Client: The target is an ArsR family DNA-binding transcriptional regulator from the PVC group: MKADIAMIDTPKCLNTSKVARLKKGLEADAFVDIAKIYKALSHPSRLQVLYLLGLEPCCVCDLSHVMGIPVPTASQYLRILRKAGLVEFEKDGKFIIYSLTLTARSLGDLGKVNGI

The starting minibinder is: SEEPAEEINALDMVMAKLDDAENEEEIEEVKELGREGGEAARKLVKVIESGDKEAIEEFGMKAMAELSAQ

Modelled complex:
């Protein structure tokens, strides 16, 4: 084991130097977070929520009325998007107002650059 | 009006913050927010104390649906 790594390249289909370099790239923990983002985005109505929040901050009732969906459904979409790091909320008096995170706004900018 | 929308927002906030809670201190903070959020949110806090995740979810979603139907 040590001698193979330290002294020579592994023959044939295994290149230990390449494997070591590639493994280092996988040590980044971003893949789980990225996968959560794409999973949250793979739903038409959740994309509509992101679109609307990009225009104006909204409470759950606003989204329910604009989209014509039940309040609990809008709440569920917001929780999924929030767990993915795409939306955040703040108290505004007695109401909770949702808005896009920087992450979500950055994704929209990339979409525009790529011709959406 | 003033009560249904405020109660819906409180339920929504409690459910969202409970998703993020990782320890007893954070759970207690969520419960305190719920106790200030009106009758439905106070009932949700009692369900949270049971520790039954399915019951918590069912109660919160049902309460929001009922309040929005008023």
């Amino acid at each position: 084991m040590k001698a193979d790594i330290a002294m020579i390249d592994t023959p044939k289909c295994l290149n230990t130097s390449k494997v070591a370099r590639l493994k280092k790239g996988l040590e980044a923990d971003a893949f789980v977070d990225i996968a959560k983002i794409y999973k949250a985005l793979s739903h038409p109505s959740r994309l509509q929520v992101l679109y609307l929040l990009g225009l104006e901050p909204c409470c759950v009732c606003d989204l329910s009325h604009v989209m014509g969906i039940p309040v609990p459904t809008a709440s569920q979409y917001l929780r999924i998007l929030r767990k993915a790091g795409l939306v955040e909320f703040e108290k505004d008096g007695k109401f909770i107002i949702y808005s896009l995170t920087l992450t979500a706004r950055s994704l929209g900018d990339l979409g525009k650059v790529n011709g959406i | 009006s003033e009560e249904p929308a405020e109660e819906i927002n409180a339920l929504d906030m409690v459910m969202a913050k409970l998703d993020d809670a990782e320890n007893e201190e954070e759970i207690e903070e969520v419960k305190e927010l719920g106790r200030e959020g009106g009758e439905a949110a106070r009932k949700l806090v009692k369900v949270i104390e049971s520790g039954d995740k399915e019951a918590i979810e069912e109660f919160g979603m049902k309460a929001m649906a009922e309040l929005s139907a008023q």

Consultant: Every structure and binding outcome here is a computer prediction, not a measurement.

Client: The first round edits the binder with D12G+E57R+M61K+A65Y. Asp12 hydrogen-bonds to target Ser75 and Tyr98, Glu57 pairs with target Arg79, and Met61 and Ala65 touch target Pro72.

Consultant: The set is predicted to be strongly deleterious, and no reliable complex emerges. Glycine gives up the side-chain hydrogen bonds, while Arg57 would face another positive charge. Either could contribute.

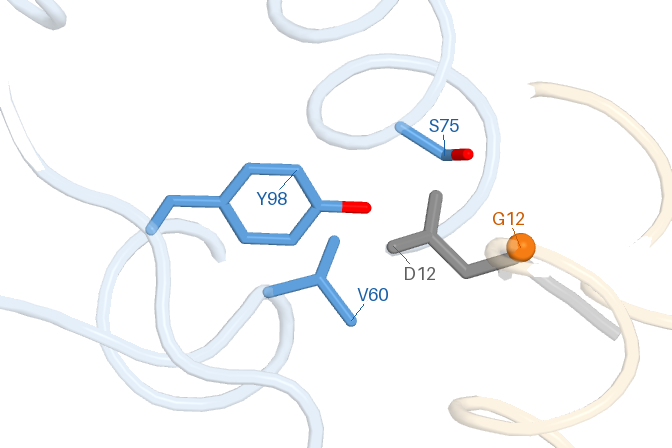
D12G beside target Val60, Ser75 and Tyr98, with the old side chain gray, the new one orange and target residues blue. Each close-up shows one of several predicted models, with close polar atoms joined by dashes; some don't hold up in repeat predictions, and the text doesn't count them.

Client: What about K17V+E57I? Lys17 rests on target Phe89, and Glu57 has its salt bridge.

Consultant: These are predicted to be very harmful, again leaving the binder's placement uncertain. Isoleucine cannot balance the charge on target Arg79, and valine may be too short to cover Phe89.

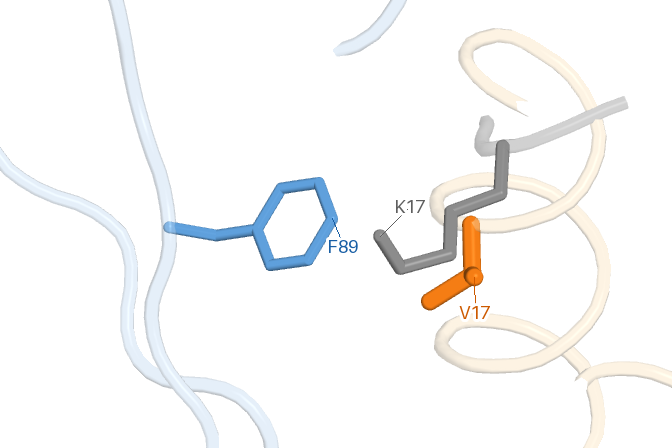
K17V with target Phe89.

Client: Next is D12M+K17Y. Besides its hydrogen bonds, Asp12 lies against target Val60 and Tyr98; Lys17 meets target Phe89.

Consultant: This pair is predicted to be beneficial and becomes the current lead. Met12 nestles against target Val60, Ser75 and Tyr98 without hydrogen bonding, and Tyr17 keeps the Phe89 contact. Greater nonpolar coverage may explain the gain, though neither edit is tested alone.

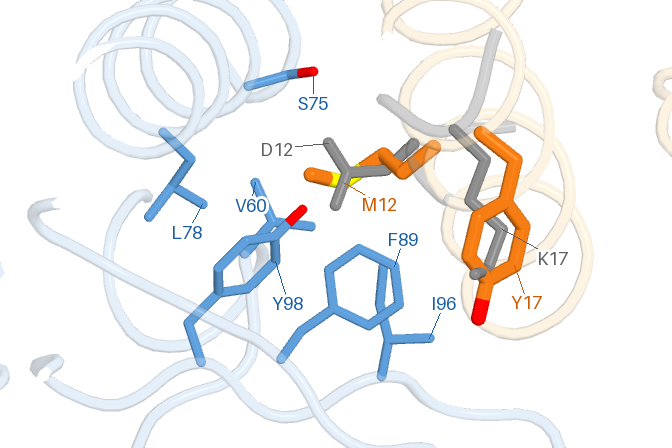
D12M and K17Y among target Val60, Ser75, Leu78, Phe89, Ile96 and Tyr98.

Client: And N9H+V45A+S68A? Asn9 touches target Phe95 and Ile96 and hydrogen-bonds to the Ile96 backbone. Ser68 meets target Val71, while Val45 has no lasting target contact.

Consultant: The prediction is strongly deleterious, with no dependable binding arrangement. A histidine ring may not fit where the small amide reaches the target backbone, but the alanines could matter too.

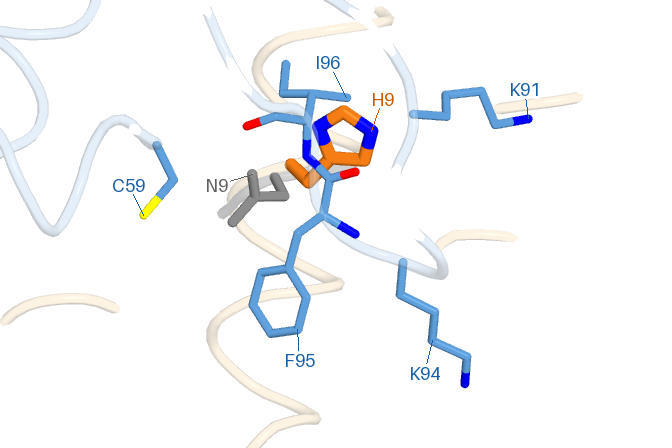
N9H, overlaid on the earlier pose, near target Cys59, Lys91, Lys94, Phe95 and Ile96.

Client: How does M15D+D20K fare? Met15 lies along target Arg79, and Asp20 forms a salt bridge with target Arg82.

Consultant: It is predicted to be very harmful. Asp15 pairs with target Arg79 and Lys20 touches target Phe89, but the binder shifts and Asn9 loses its backbone bond. Reversing the charge facing target Arg82 may unseat the first helix.

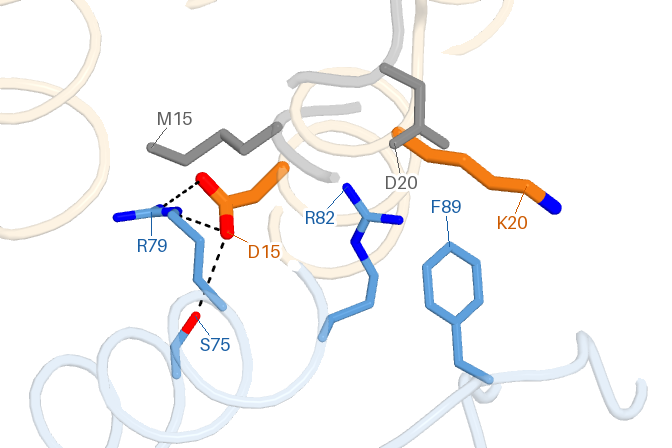
M15D and D20K with target Ser75, Arg79, Arg82 and Phe89.

Client: Consider E2N+M12H+S50K. Of these, only Met12 steadily touches the target, at Val60, Ser75 and Tyr98.

Consultant: These edits are predicted to be helpful, giving a new current lead. His12 restores hydrogen bonds to target Ser75 and Tyr98 and also reaches Leu78, Arg79 and Ile96, although Asn9's backbone bond drops out. Asn2 and Lys50 make no steady contact, so the likeliest explanation is histidine's combination of bulk and polar atoms.

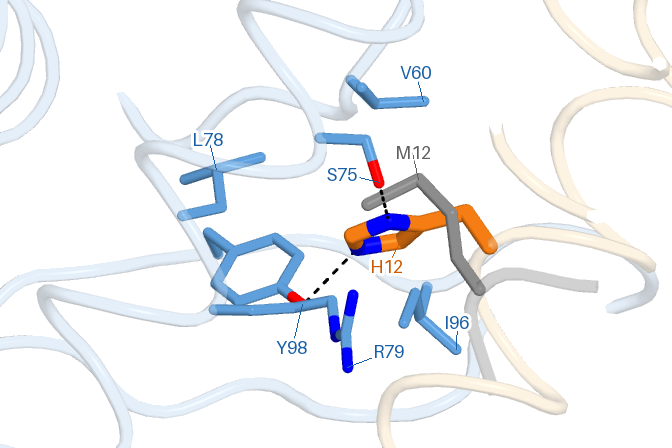
M12H amid target Val60, Ser75, Leu78, Arg79, Ile96 and Tyr98.

Client: Then comes E6K+I8V+D20N+E57N. The three acids pair with target Lys94, Arg82 and Arg79 respectively, and Ile8 touches target Cys61.

Consultant: Together they are predicted to be deleterious. Lys6 loses contact, and Val8 meets target Val71 instead. Asn20 and Asn57 still hydrogen-bond to the target arginines, but neutral amides probably replace salt bridges only in part.

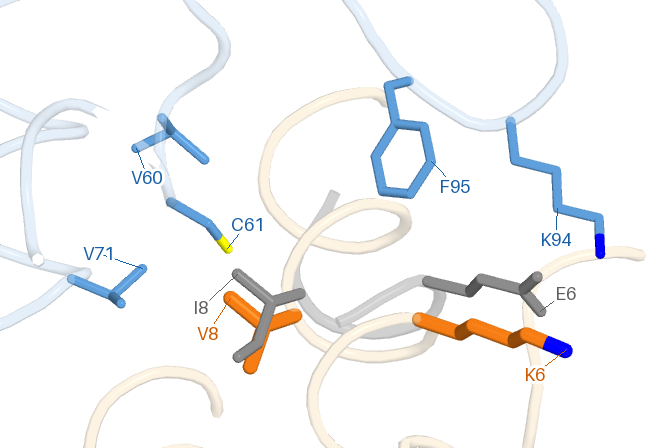
I8V and E6K near target Val60, Cys61, Val71, Lys94 and Phe95.

Client: What happens with D19R+M61Y? Asp19 bridges target Arg79 and Lys83, and Met61 sits on target Pro72.

Consultant: A strongly harmful effect is predicted. Tyr61 touches target Pro72 and Gln76, but Arg19 brings a positive charge close to target Arg79. Repulsion in place of two salt bridges is a plausible cause.

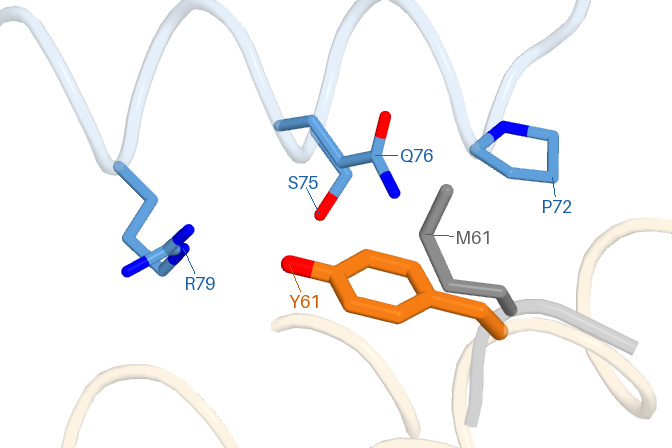
M61Y beside target Pro72, Ser75, Gln76 and Arg79.

Client: And N9L+M61W? In the current lead, Asn9 touches target Phe95 and Met61 touches target Pro72.

Consultant: This is predicted to be highly deleterious. The binder repositions, with Leu9 against target Cys61 and Trp61 against target Ser75, Gln76 and Arg79. Both leave their former partners, suggesting that these hydrophobic side chains fit the original arrangement poorly.

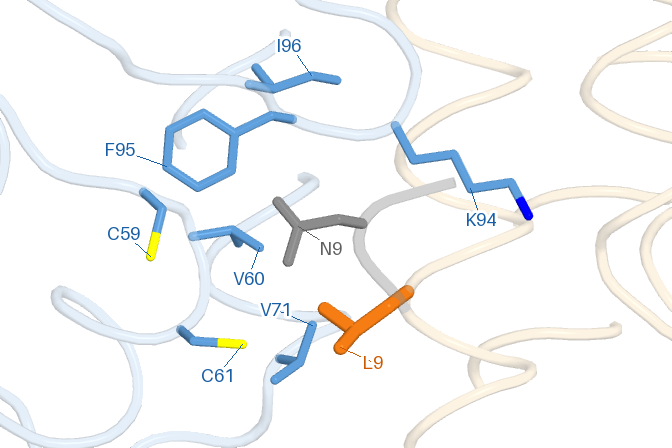
N9L with target Cys59, Val60, Cys61, Val71, Lys94, Phe95 and Ile96.

Client: Now take S1P+N2W+E3S+G37N. All four are loop positions without steady target contacts.

Consultant: The combination is predicted to be beneficial and takes over as the current lead. Trp2 leans on target Lys94, Asn37 hydrogen-bonds to target Lys91, and Asn9 regains its backbone bond, though His12 loses target Val60 and Ile96. The loops may add grip around the target's strands, with the credit shared among the edits.

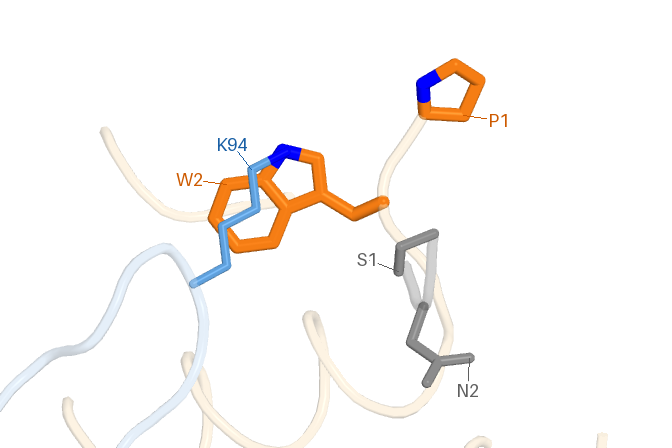
N2W and S1P near target Lys94, with the old binder overlaid on the new pose.

Client: What of E6L+N9L? Glu6 lies against target Lys94 and Phe95, and Asn9 bonds to the target's Ile96 backbone.

Consultant: They are predicted to be very harmful, yielding no trustworthy complex. Leucine's side chain offers neither a negative charge nor hydrogen bonds, both of which this part of the target seems to favor.

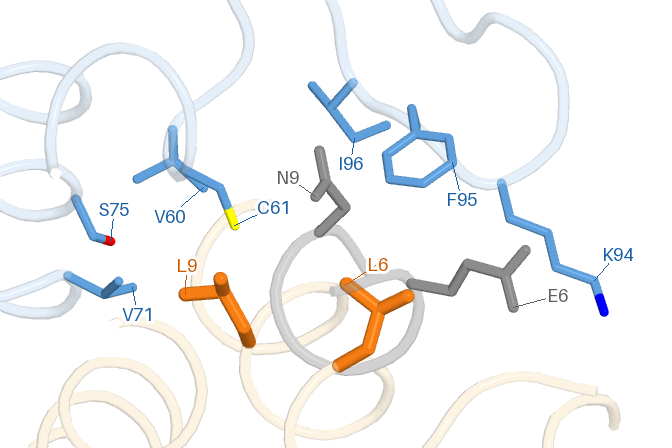
N9L and E6L, overlaid on the earlier pose, with target Val60, Cys61, Val71, Ser75, Lys94, Phe95 and Ile96.

Client: Next is A16T+D19E+M64Q. Ala16's backbone hydrogen-bonds to target Arg82, Asp19 pairs with target Arg79, and Met64 covers target Val71, Pro72 and Ser75.

Consultant: Modest as they look, these are predicted to be strongly deleterious. Glu19 keeps the salt bridge and Gln64 hydrogen-bonds to target Ser75, but Thr16 touches both target arginines without the backbone bond. Threonine may crowd a tight spot, and glutamine may suit the nonpolar patch less well.

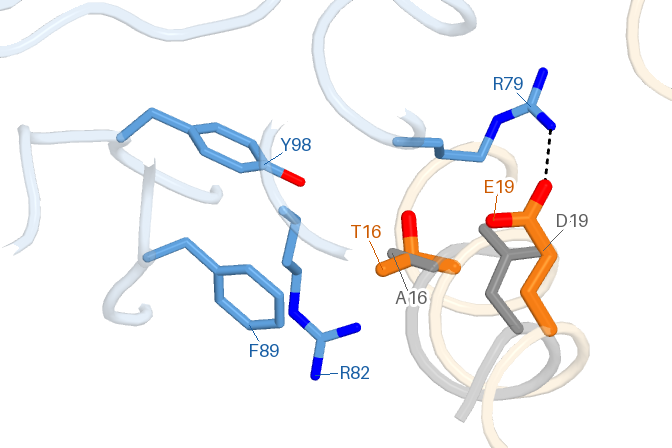
A16T and D19E beside target Arg79, Arg82, Phe89 and Tyr98.

Client: How about W2N+A5E+H12S+D52T? Trp2 touches target Lys94, Ala5 touches target Phe95, and Asp52 has no steady partner. His12 contacts target Ser75, Leu78, Arg79 and Tyr98.

Consultant: The predicted effect is very harmful. Asn2 hydrogen-bonds to target Lys94 and Glu5 adds target Cys61, but Ser12 retains only a hydrogen bond to target Tyr98. Serine probably leaves histidine's space underfilled.

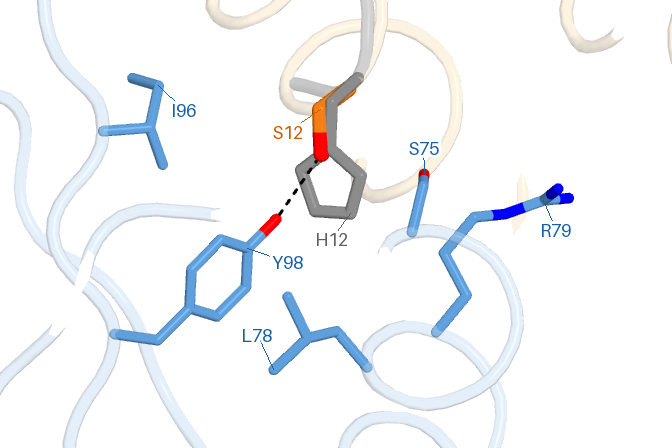
H12S among target Ser75, Leu78, Arg79, Ile96 and Tyr98.

Client: And I8E+E57W? Ile8 sits against target Cys61 and Val71, while Glu57 pairs with target Arg79.

Consultant: This round is predicted to be highly deleterious. Glu8 touches only target Val71, and Trp57 lies against Arg79 with no salt bridge. Putting charge on a nonpolar patch while removing it from beside an arginine is likely a double mismatch.

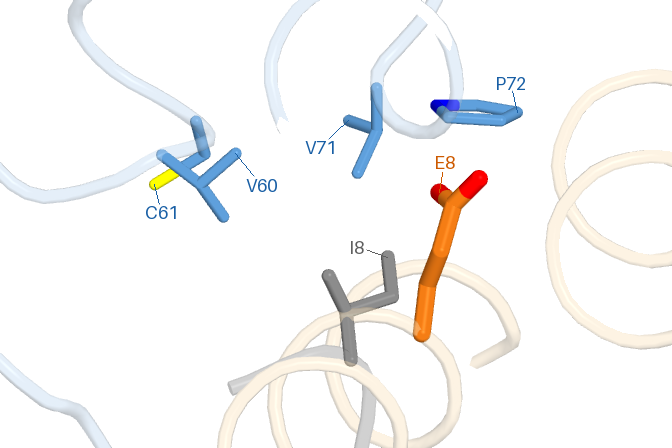
I8E near target Val60, Cys61, Val71 and Pro72.

Client: What about W2E+S3E+H12E? Trp2 rests on target Lys94, Ser3 has no lasting contact, and His12 hydrogen-bonds to target Ser75 and Tyr98.

Consultant: These acids are predicted to be strongly harmful. Glu12 keeps both hydrogen bonds but trades target Leu78 and Arg79 for Val60 and Ile96. Neither loop glutamate engages, and binder Glu6 loses its contacts. Extra negative charge apparently cannot replace the lost packing.

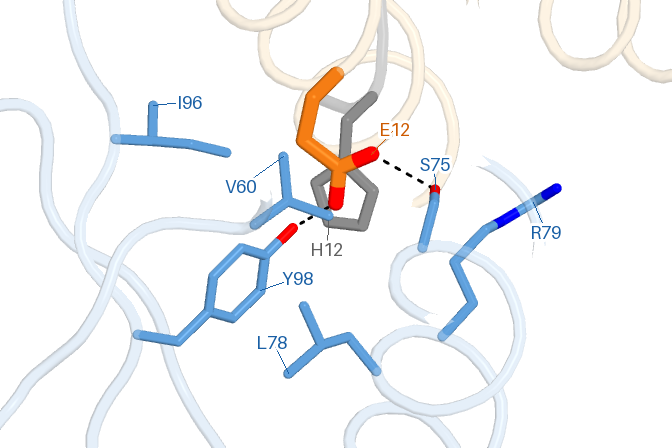
H12E with target Val60, Ser75, Leu78, Arg79, Ile96 and Tyr98.

Client: Take E6Q+N9I+E57K+M61Q. Glu6 and Asn9 flank target Phe95, Glu57 pairs with target Arg79, and Met61 touches target Pro72 and Gln76.

Consultant: They are predicted to be very deleterious, and the binder finds no convincing position. Ile9 cannot make asparagine's hydrogen bond, and Lys57 would probably repel target Arg79.

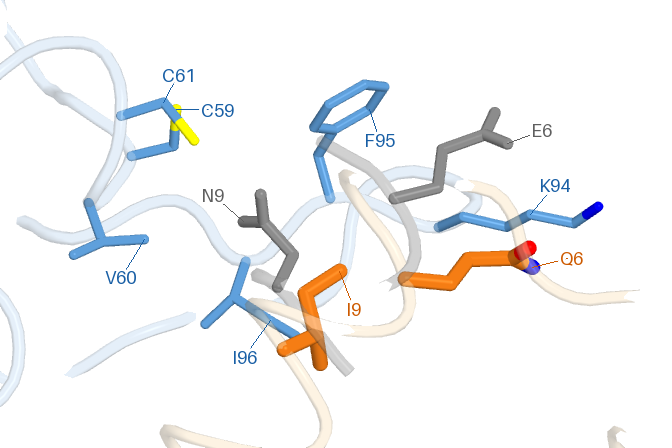
N9I and E6Q, overlaid on the earlier pose, near target Cys59, Val60, Cys61, Lys94, Phe95 and Ile96.

Client: And E57R+M64H? Glu57 has that same salt bridge, and Met64 spans target Val71, Pro72 and Ser75.

Consultant: Here the prediction is strongly harmful, without a reliable complex. Arginine would again oppose target Arg79, and a polar ring may fit the patch less well than flexible methionine.

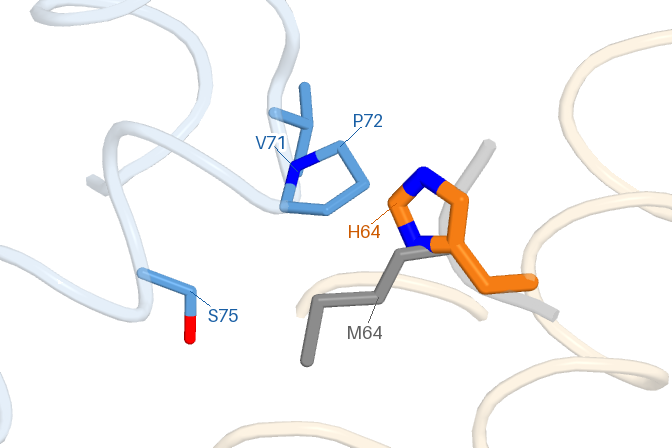
M64H beside target Val71, Pro72 and Ser75.

Client: What does W2N+H12S+D20E do? Trp2 meets target Lys94, His12 sits between target Ser75 and Tyr98, and Asp20 pairs with target Arg82.

Consultant: It is predicted to be highly deleterious. Glu20 preserves the salt bridge and Asn2 bonds to target Lys94, while Ser12 again reaches only target Tyr98. Shrinking both rings is the likely cost, though their shares cannot be separated.

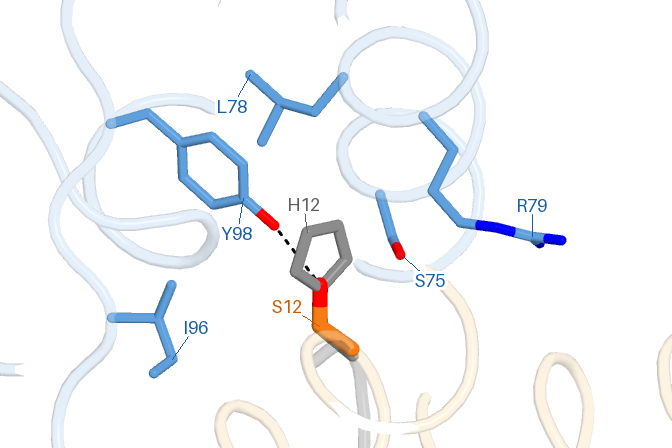
H12S next to target Ser75, Leu78, Arg79, Ile96 and Tyr98.

Client: Then there is H12D+M15Y. His12 has its two hydrogen bonds, and both it and Met15 touch target Arg79.

Consultant: The pair is predicted to be very harmful. Tyr15 stays on target Arg79. Asp12 bonds to target Ser75 and Tyr98 but misses Leu78 and Arg79, and Asn9 loses its backbone bond. Hydrogen bonds alone seem insufficient at position 12.

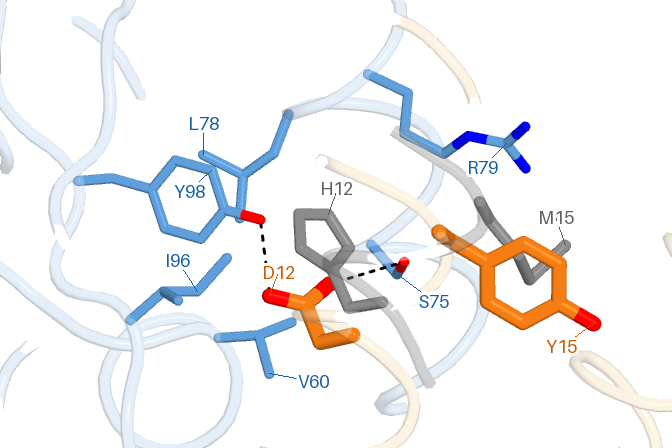
H12D and M15Y with target Val60, Ser75, Leu78, Arg79, Ile96 and Tyr98.

Client: Which design comes out best overall?

Consultant: The current lead, predicted to bind far better than the start, carries S1P+E2W+E3S+D12H+K17Y+G37N+S50K: PWSPAEEINALHMVMAYLDDAENEEEIEEVKELGRENGEAARKLVKVIEKGDKEAIEEFGMKAMAELSAQ

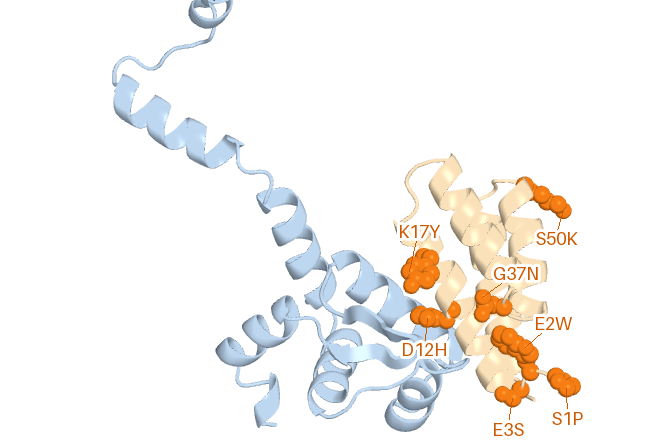
The final complex, with the target pale blue, the binder pale orange and side chains that differ from the start as orange spheres.

Client: So what does this target want from a binder?

Consultant: The predictions favor an interface carried by the binder's first and fourth helices, though edits always come in groups, so individual preferences are inferred. Binder position 12 suits histidine, which packs and also hydrogen-bonds to target Ser75 and Tyr98. Position 9 suits asparagine, reaching the target's Ile96 backbone. Acids at binder 19, 20 and 57 complement target Arg79 and Arg82, with a small alanine at 16 close by.

Nonpolar contacts complete the fit: binder Ile8, Met61 and Met64 cover the patch formed by target Cys61, Val71 and Pro72, and binder Met13 and Tyr17 cover target Phe89. At the edge, binder Trp2 and Glu6 meet target Lys94, and Asn37 reaches target Lys91.

The predictions argue against positive charges facing the target's arginines, giving up the acid at binder 57, small or acidic residues at 12, hydrophobic replacements at 9, and polar or aromatic substitutes for the methionines at 61 and 64.